Researcher: How does a nanobody cover a surface where greasy side chains sit among charged ones that are costly to strip of water? Our target is a cupin type-2 domain-containing protein from a Cyclobacteriaceae bacterium.

Target: MAIRLITDVKSSDLNIKKIFKSDSCETLLFKLKKGEEIPNHVTQKKALLIMHKGKVVFHINTTDIELISGNTYEIPKDEVHNVKARADAIFFIVR

Starting nanobody: DVQLVESGGGLVQPGGSLRLSCAASESIHVYEPMAWYRQGPGEQRELVAVIWGNGTARYADSVKGRFTISRDNAKNMVYLLMSNLRPEDTAVYYCNRLYGEPWGQGTQVTVSS

Here is the predicted structure of the unmutated complex.
């Protein structure tokens, strides 16, 4: 099993990298600079957001949820949401 | 399940252009982010471009400035316009939702001589 650093995963304009895939699971890494956002979108499967570093505001329906390092949040399928970075942020999406 | 059929691949010379098309079997939710991926020989499938429901597009560094993703939700279509193609762009190209499964057959792009 290979040891890897999160910082070895490079991202720029795209901000998204699929870092793991198996038959039943995939993990995406998101890297956002302060002030960047992931616009409104939906996902077809429930997903787990895992905050690794930084601070984001997760908006779903009428609710704003602040997420910082170590926080997790379960994203329901088919619900419109967005993410706005309040600091340079790294988080994972597992689905 | 939505079926996605990629087309428009082919053999082109370095510096050439291609437009890839992706036809969806049914309407795609306006907030569904759509993406193009590619898989080169002996490589893992890599995300190349994503387009969000508001029209925001983002690209991998290796293709930024050369590729353009677009979508036409009324026609259930997603496109990838590729310009200034290089041999390293040779791959099978796949269209999908950002978090999508299963994969279609893809369309082969070969940039050579």
């Amino acid at each position: 099993m290979a040891i890897r650093l999160i910082t070895d995963v490079k991202s720029s304009d795209l901000n998204i990298k699929k870092i793991f895939k198996s038959d039943s699971c995939e993990t995406l890494l998101f890297k956002l600079k302060k002030g960047e956002e992931i616009p409104n979108h939906v996902t077809q499967k429930k997903a787990l957001l895992i905050m690794h570093k930084g601070k984001v505001v997760f908006h779903i329906n009428t609710t704003d949820i602040e997420l910082i390092s170590g926080n997790t949040y379960e994203i329901p399928k088919d619900e419109v949401h967005n993410v706005k970075a309040r600091a340079d942020a790294i988080f994972f999406i597992v689905r | 399940d939505v079926q996605l059929v990629e087309s428009g691949g082919g053999l082109v010379q370095p510096g050439g252009s291609l437009r890839l098309s992706c036809a969806a079997s049914e309407s795609i939710h306006v907030y569904e982010p759509m993406a193009w991926y590619r898989q080169g020989p002996g490589e893992q499938r890599e995300l190349v471009a994503v387009i969000w429901g508001n029209g925001t597009a983002r690209y991998a560094d290796s293709v930024k400035g050369r590729f353009t993703i677009s979508r036409d939700n009324a026609k259930n279509m997603v496109y990838l316009l590729m310009s200034n193609l290089r041999p390293e762009d040779t791959a099978v190209y796949y269209c999908n939702r950002l978090y999508g499964e299963p994969w279609g057959q893809g369309t082969q792009v070969t940039v050579s001589s």

Modeller: Every structure and outcome here is a prediction, with no measurement behind it. Numbering runs sequentially along each chain, without an antibody scheme, and all mutations are in the binder.

Researcher: Take P33L+L98T. Pro33 in CDR1 rests against target His41, and Leu98 in CDR3 against target Ile16.

Modeller: It ranks worse, so the starting design stays. No reliable bound structure emerges, leaving the cause unclear.

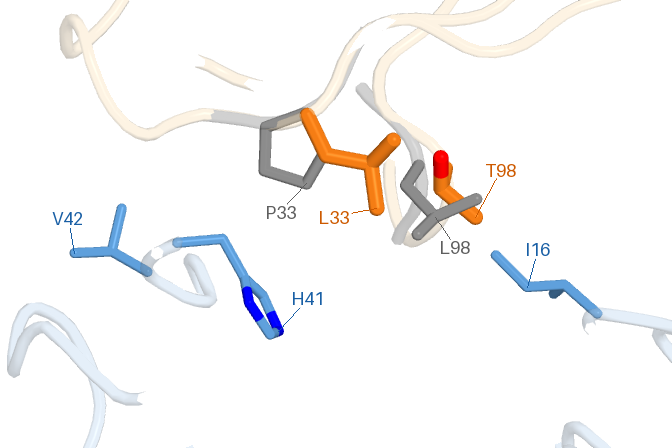
P33L+L98T near target Ile16 and His41, with old side chains gray, new ones orange and target residues blue. Dashes in these pictures mark polar contacts in a single prediction; the text follows the consensus of the predictions, so the two can differ.

Researcher: And H29S+N54D+Y99F? His29 touches target Val42, and Asn54 in CDR2 touches target Pro39. Tyr99 meets target Leu28, Thr43, Ile93 and Arg95.

Modeller: Computed binding goes up, making this the running best. Ser29 has no stable contact, while Asp54 keeps target Pro39. Phe99 lies against target Ile16, Lys18 and Leu28, retaining a backbone hydrogen bond to Arg95. Dropping the hydroxyl may suit that largely nonpolar patch, though its effect is not isolated.

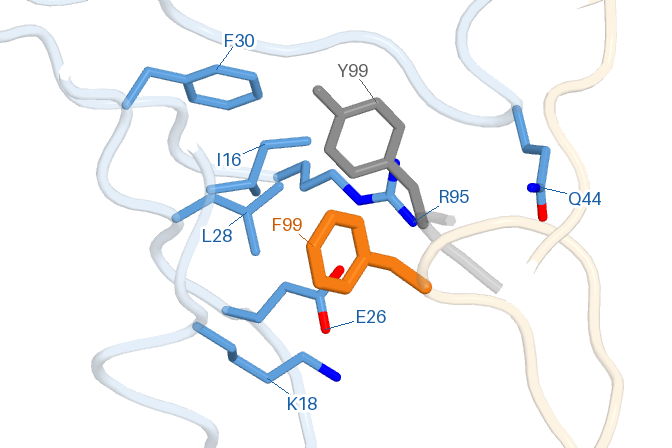
Y99F among target Ile16, Lys18, Leu28 and Arg95.

Researcher: What about Y59H in CDR2? Tyr59 hydrogen-bonds through its backbone to target Asp13.

Modeller: The ranking is essentially unchanged, and the running best stays. His59 makes the same bond, which plausibly needs no particular side chain.

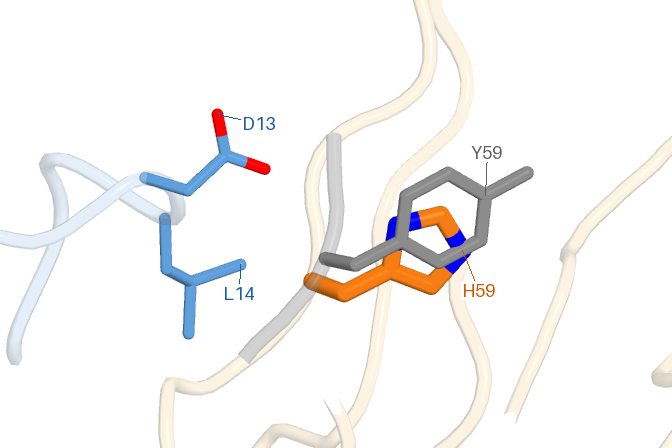
Y59H beside target Asp13 and Leu14.

Researcher: F99H changes the ring lying on target Ile16, Lys18 and Leu28. What follows?

Modeller: The predicted effect is negative, so Phe99 stays. His99 keeps target Leu28 and the bond to Arg95 but loses Ile16 and Lys18. A smaller, polar ring probably covers their hydrocarbon surfaces less well.

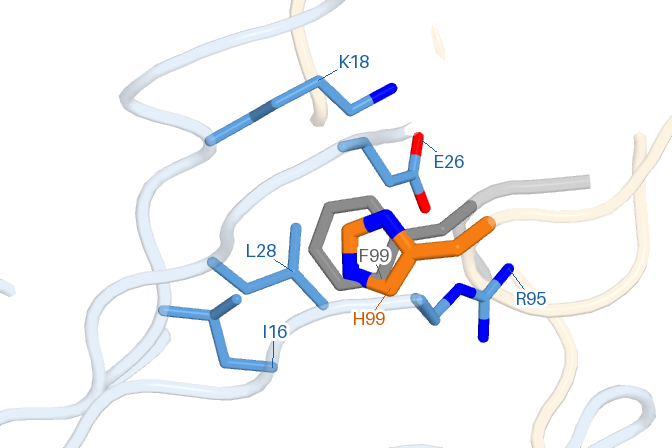
F99H near target Ile16, Lys18 and Leu28.

Researcher: Consider W52T+T56S in CDR2. Trp52 spans target Ile16, Ile38, Pro39 and His41, and Thr56 also touches that proline.

Modeller: Computed binding goes down sharply, and neither is kept. There is no dependable pose to inspect, but threonine seems unlikely to replace the broad face of an indole.

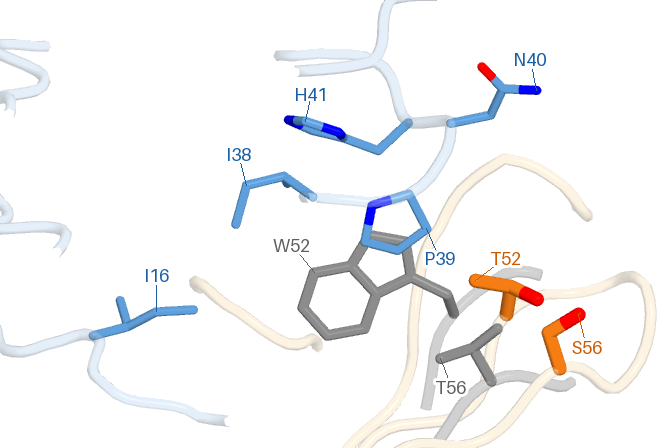
W52T+T56S by target Ile16, Ile38, Pro39 and His41.

Researcher: How does Y59D+L98P+E101P fare? Tyr59 bonds to target Asp13, Leu98 now only grazes target Ile16 and Arg95, and Glu101 forms a salt bridge with target Lys21.

Modeller: It ranks far worse and is dropped. Its placement is uncertain. The prolines might distort CDR3, one removes the charge that pairs with target Lys21, and Asp59 might repel target Asp13.

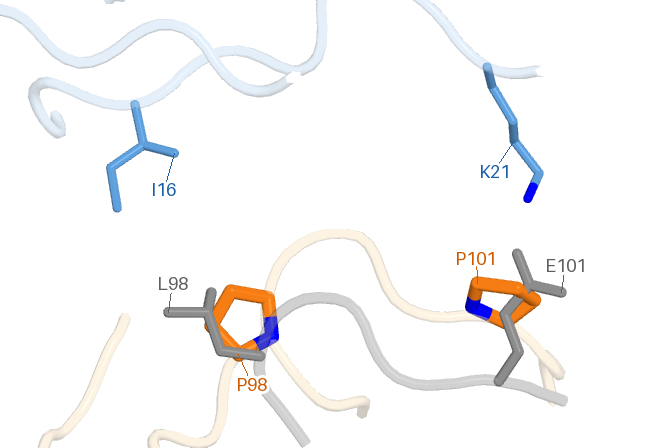
L98P+E101P near target Ile16 and Lys21.

Researcher: And Y31R+F99L? Tyr31 in CDR1 covers target Asn40, His41, Val42 and Val80, while Phe99 covers target Ile16, Lys18 and Leu28.

Modeller: This mutant underperforms in silico, so both rings stay. Arg31 keeps target Val42 and Val80, including a backbone bond to Val42, but loses Asn40 and His41. Leu99 sits against target Glu26, Leu28 and Arg95. Losing either flat aromatic surface could explain the decline.

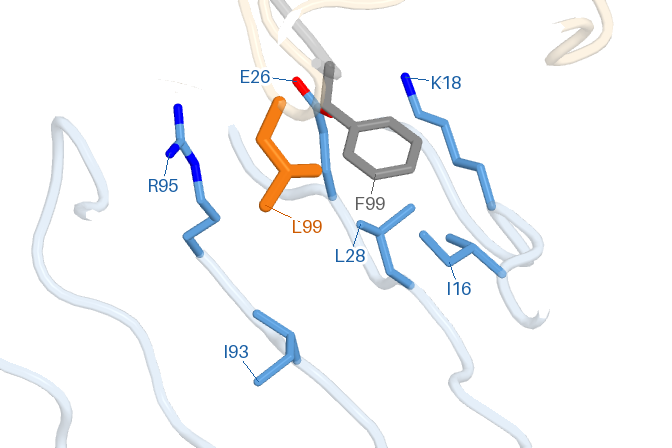
F99L among target Ile16, Glu26, Leu28 and Arg95.

Researcher: What of P33H+G100D? Pro33 touches target His41, and Gly100 in CDR3 has no lasting contact.

Modeller: It ranks worse and is set aside. His33 adds a hydrogen bond to target His41 and Asp100 brushes target Arg95, but binder Arg97 leaves target Gln44. Replacing proline and glycine may reshape the loops at a cost the new bond cannot repay.

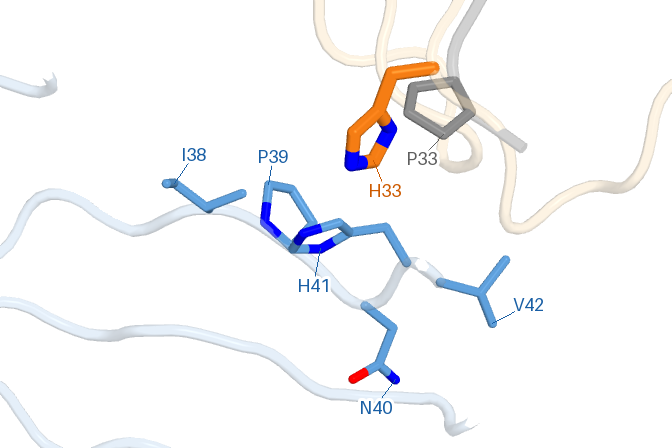
P33H beside target Asn40, His41 and Val42.

Researcher: E32V replaces a CDR1 glutamate that hydrogen-bonds to target Gln44. What happens?

Modeller: The predicted effect is positive, and Val32 joins the running best. It only skims target Val42 and Gln44, so contacts do not explain the gain. Perhaps partly desolvating the carboxylate costs more than its bond returns.

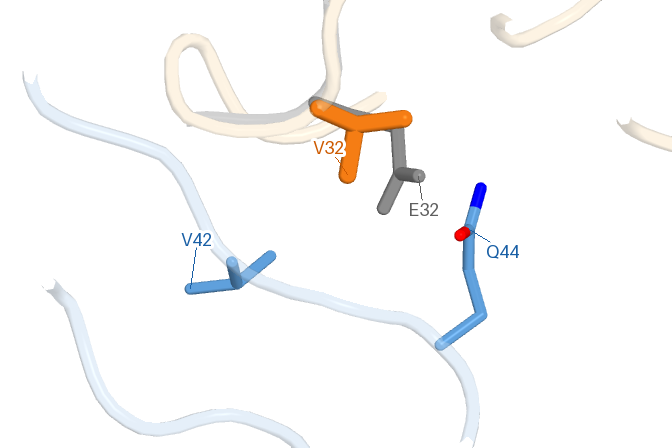
E32V beside target Val42 and Gln44.

Researcher: Take T56G+R58H+F99L. Thr56 touches target Pro39. Arg58 in CDR2 pairs with target Asp13 and leans on Leu14, while Phe99 meets target Ile16, Lys18 and Leu28.

Modeller: Computed binding goes down steeply, so the running best holds. Gly56 loses its contact, His58 keeps only target Leu14, and Leu99 only target Leu28. Binder Tyr59 and Lys64 also release target Asp13. The lost salt bridge and thinner packing may both contribute.

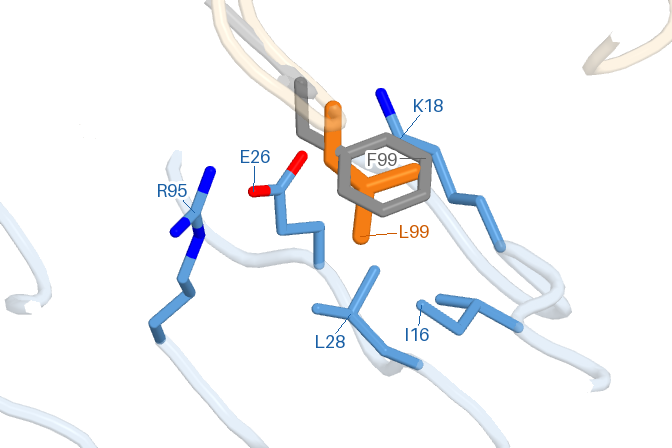
F99L near target Ile16, Lys18 and Leu28.

Researcher: And W52T+D54W+R58Y? Trp52 covers target Ile16, Ile38, Pro39 and His41, Asp54 touches that proline, and Arg58 engages target Asp13 and Leu14.

Modeller: It underperforms heavily in silico and is discarded. With no trustworthy pose, I can only infer that tryptophan at 54 does not make up for removing the original indole and the positive charge.

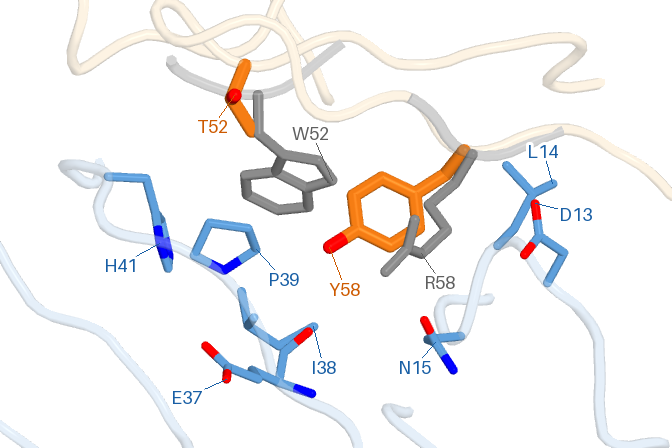
W52T+R58Y laid onto the earlier design's pose, near target Asp13, Leu14, Pro39 and His41.

Researcher: What about Y31G+V32H? Tyr31 lies across target Asn40, His41, Val42 and Val80, and Val32 grazes target Val42 and Gln44.

Modeller: The predicted effect is strongly negative, and neither carries forward. Gly31 keeps the backbone bond to target Val42 but none of the ring's packing. His32 presses on target Val42 and Gln44, which apparently cannot compensate.

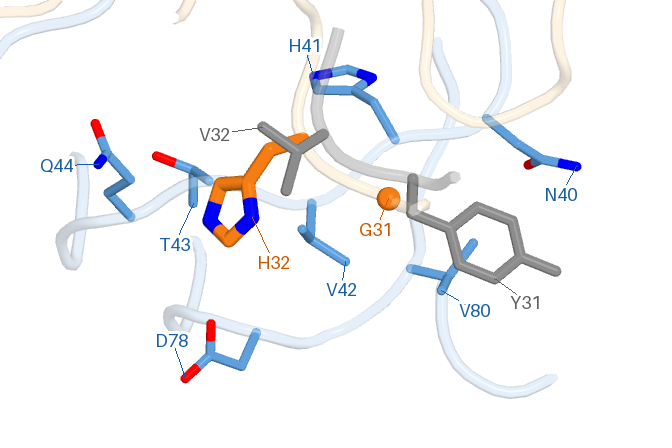
Y31G+V32H by target Asn40, His41, Val42, Gln44 and Val80.

Researcher: Consider V50F+A57G in CDR2. Val50 scarcely reaches target Leu14, and Ala57 brushes target Asp13.

Modeller: This mutant outperforms in silico and becomes the running best. Phe50 covers target Leu14 and Ile16, while Gly57 remains marginal. Binder Arg58 gains a salt bridge to target Glu36 and binder Ala60 meets target Leu14, although some contacts go, including Phe99's bond to target Arg95. The ring plausibly fills a hydrophobic gap, but glycine may also help the loop adjust.

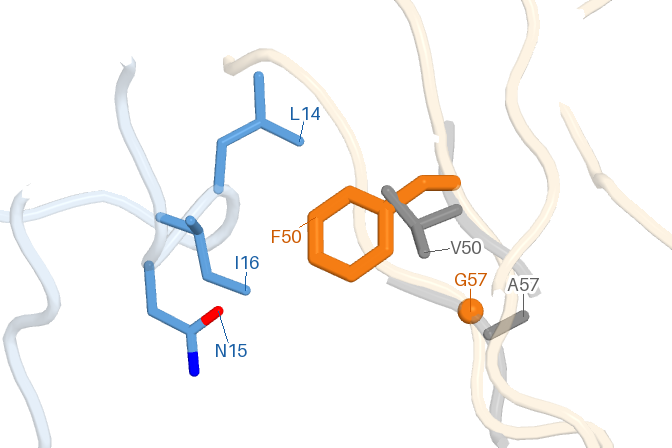
V50F+A57G near target Leu14, Asn15 and Ile16.

Researcher: And F50M+R58D? Phe50 sits on target Leu14 and Ile16, and Arg58 bridges target Asp13 and Glu36.

Modeller: It ranks far worse, so both originals stay. Met50 reaches only target Ile16, and Asp58 just grazes target Leu14. Reversing the charge removes the salt bridges and probably adds repulsion, though lost packing may matter too.

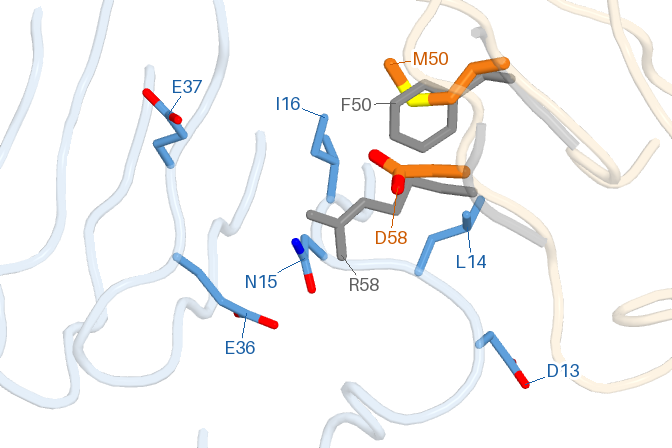
F50M+R58D by target Asp13, Leu14, Ile16 and Glu36.

Researcher: How about R97L+L98W+F99I in CDR3? Arg97 touches target Gln44, Leu98 skims target Ile16 and Arg95, and Phe99 meets target Ile16, Lys17, Lys18 and Leu28.

Modeller: Computed binding goes down a long way, leaving the running best in place. Leu97 hardly reaches target Gln44. Trp98 takes target Ile16, Leu28 and Phe30, while Ile99 shifts to target Thr43 and Arg95. Binder Arg58 also loses target Glu36, suggesting that the rearranged loop disturbs the wider fit.

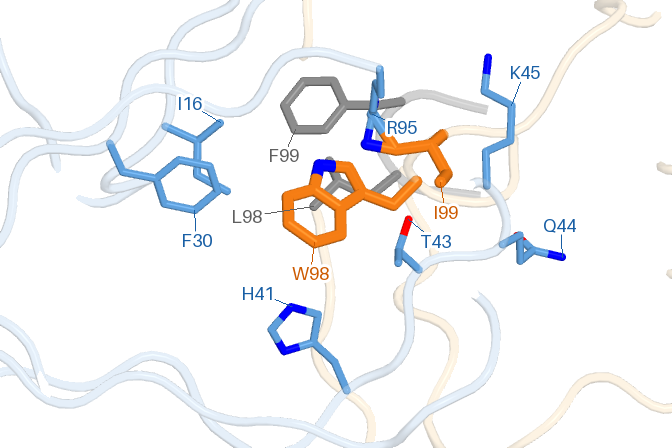
L98W+F99I with the old binder laid onto the new pose, near target Ile16, Phe30, Thr43 and Arg95.

Researcher: What does P33A+Y59H do? Pro33 now has no persistent contact, and Tyr59 has its backbone bond to target Asp13.

Modeller: It ranks better, and both are kept. Ala33 makes no stable contact and His59 keeps the same bond, so contacts offer no explanation. Y59H alone is neutral in an earlier background, which hints at a contribution from alanine without proving it.

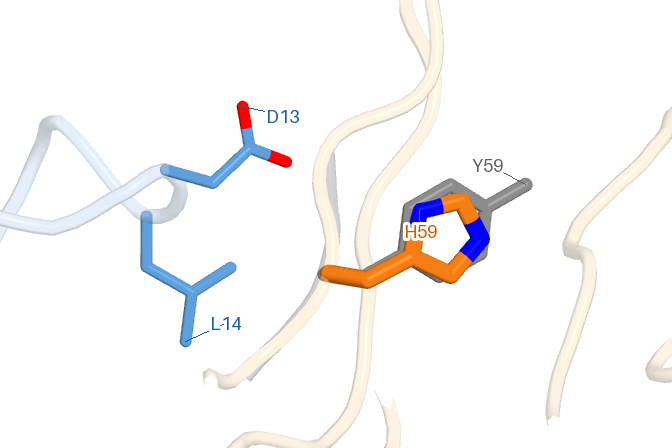
Y59H next to target Asp13 and Leu14.

Researcher: Which design is best overall?

Modeller: That one, carrying H29S+E32V+P33A+V50F+N54D+A57G+Y59H+Y99F. It ranks far better than the start, and its interface is predicted with confidence.

Final sequence: DVQLVESGGGLVQPGGSLRLSCAASESISVYVAMAWYRQGPGEQRELVAFIWGDGTGRHADSVKGRFTISRDNAKNMVYLLMSNLRPEDTAVYYCNRLFGEPWGQGTQVTVSS

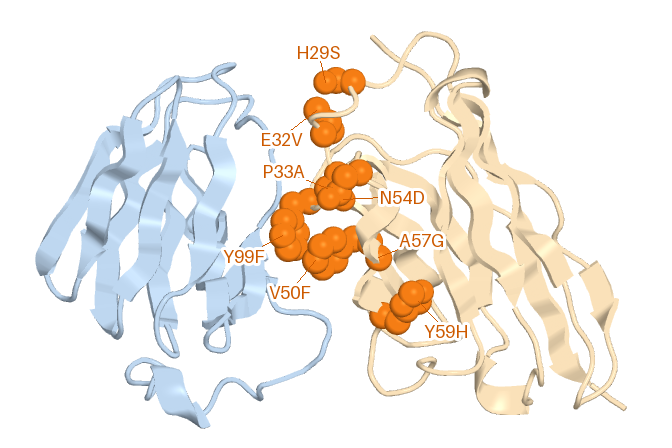
The final complex, with the target pale blue, the binder pale orange and side chains that differ from the start as orange spheres.

Researcher: So what does this target want from a binder?

Modeller: The predictions favor aromatic faces on its nonpolar patches. Tyr31 lies on target Asn40 to Val42 and Val80, Phe50 on target Leu14 and Ile16, Trp52 on target Ile16, Ile38, Pro39 and His41, and Phe99 on target Ile16 to Lys18 and Leu28.

Around these they favor complementary charges: Arg58 with target Asp13 and Glu36, framework Asp61 with target Lys10, and Glu101 with target Lys21. Small nonpolar residues suit binder positions 32 and 33, while position 59 bonds through its backbone and accepts tyrosine or histidine.

They disfavor shrinking the rings, putting histidine or an aliphatic residue at 99, removing the positive charge at 58, adding bulk at 33 and introducing prolines into CDR3. Most of that evidence comes from combined mutations, so the individual preferences remain inferences.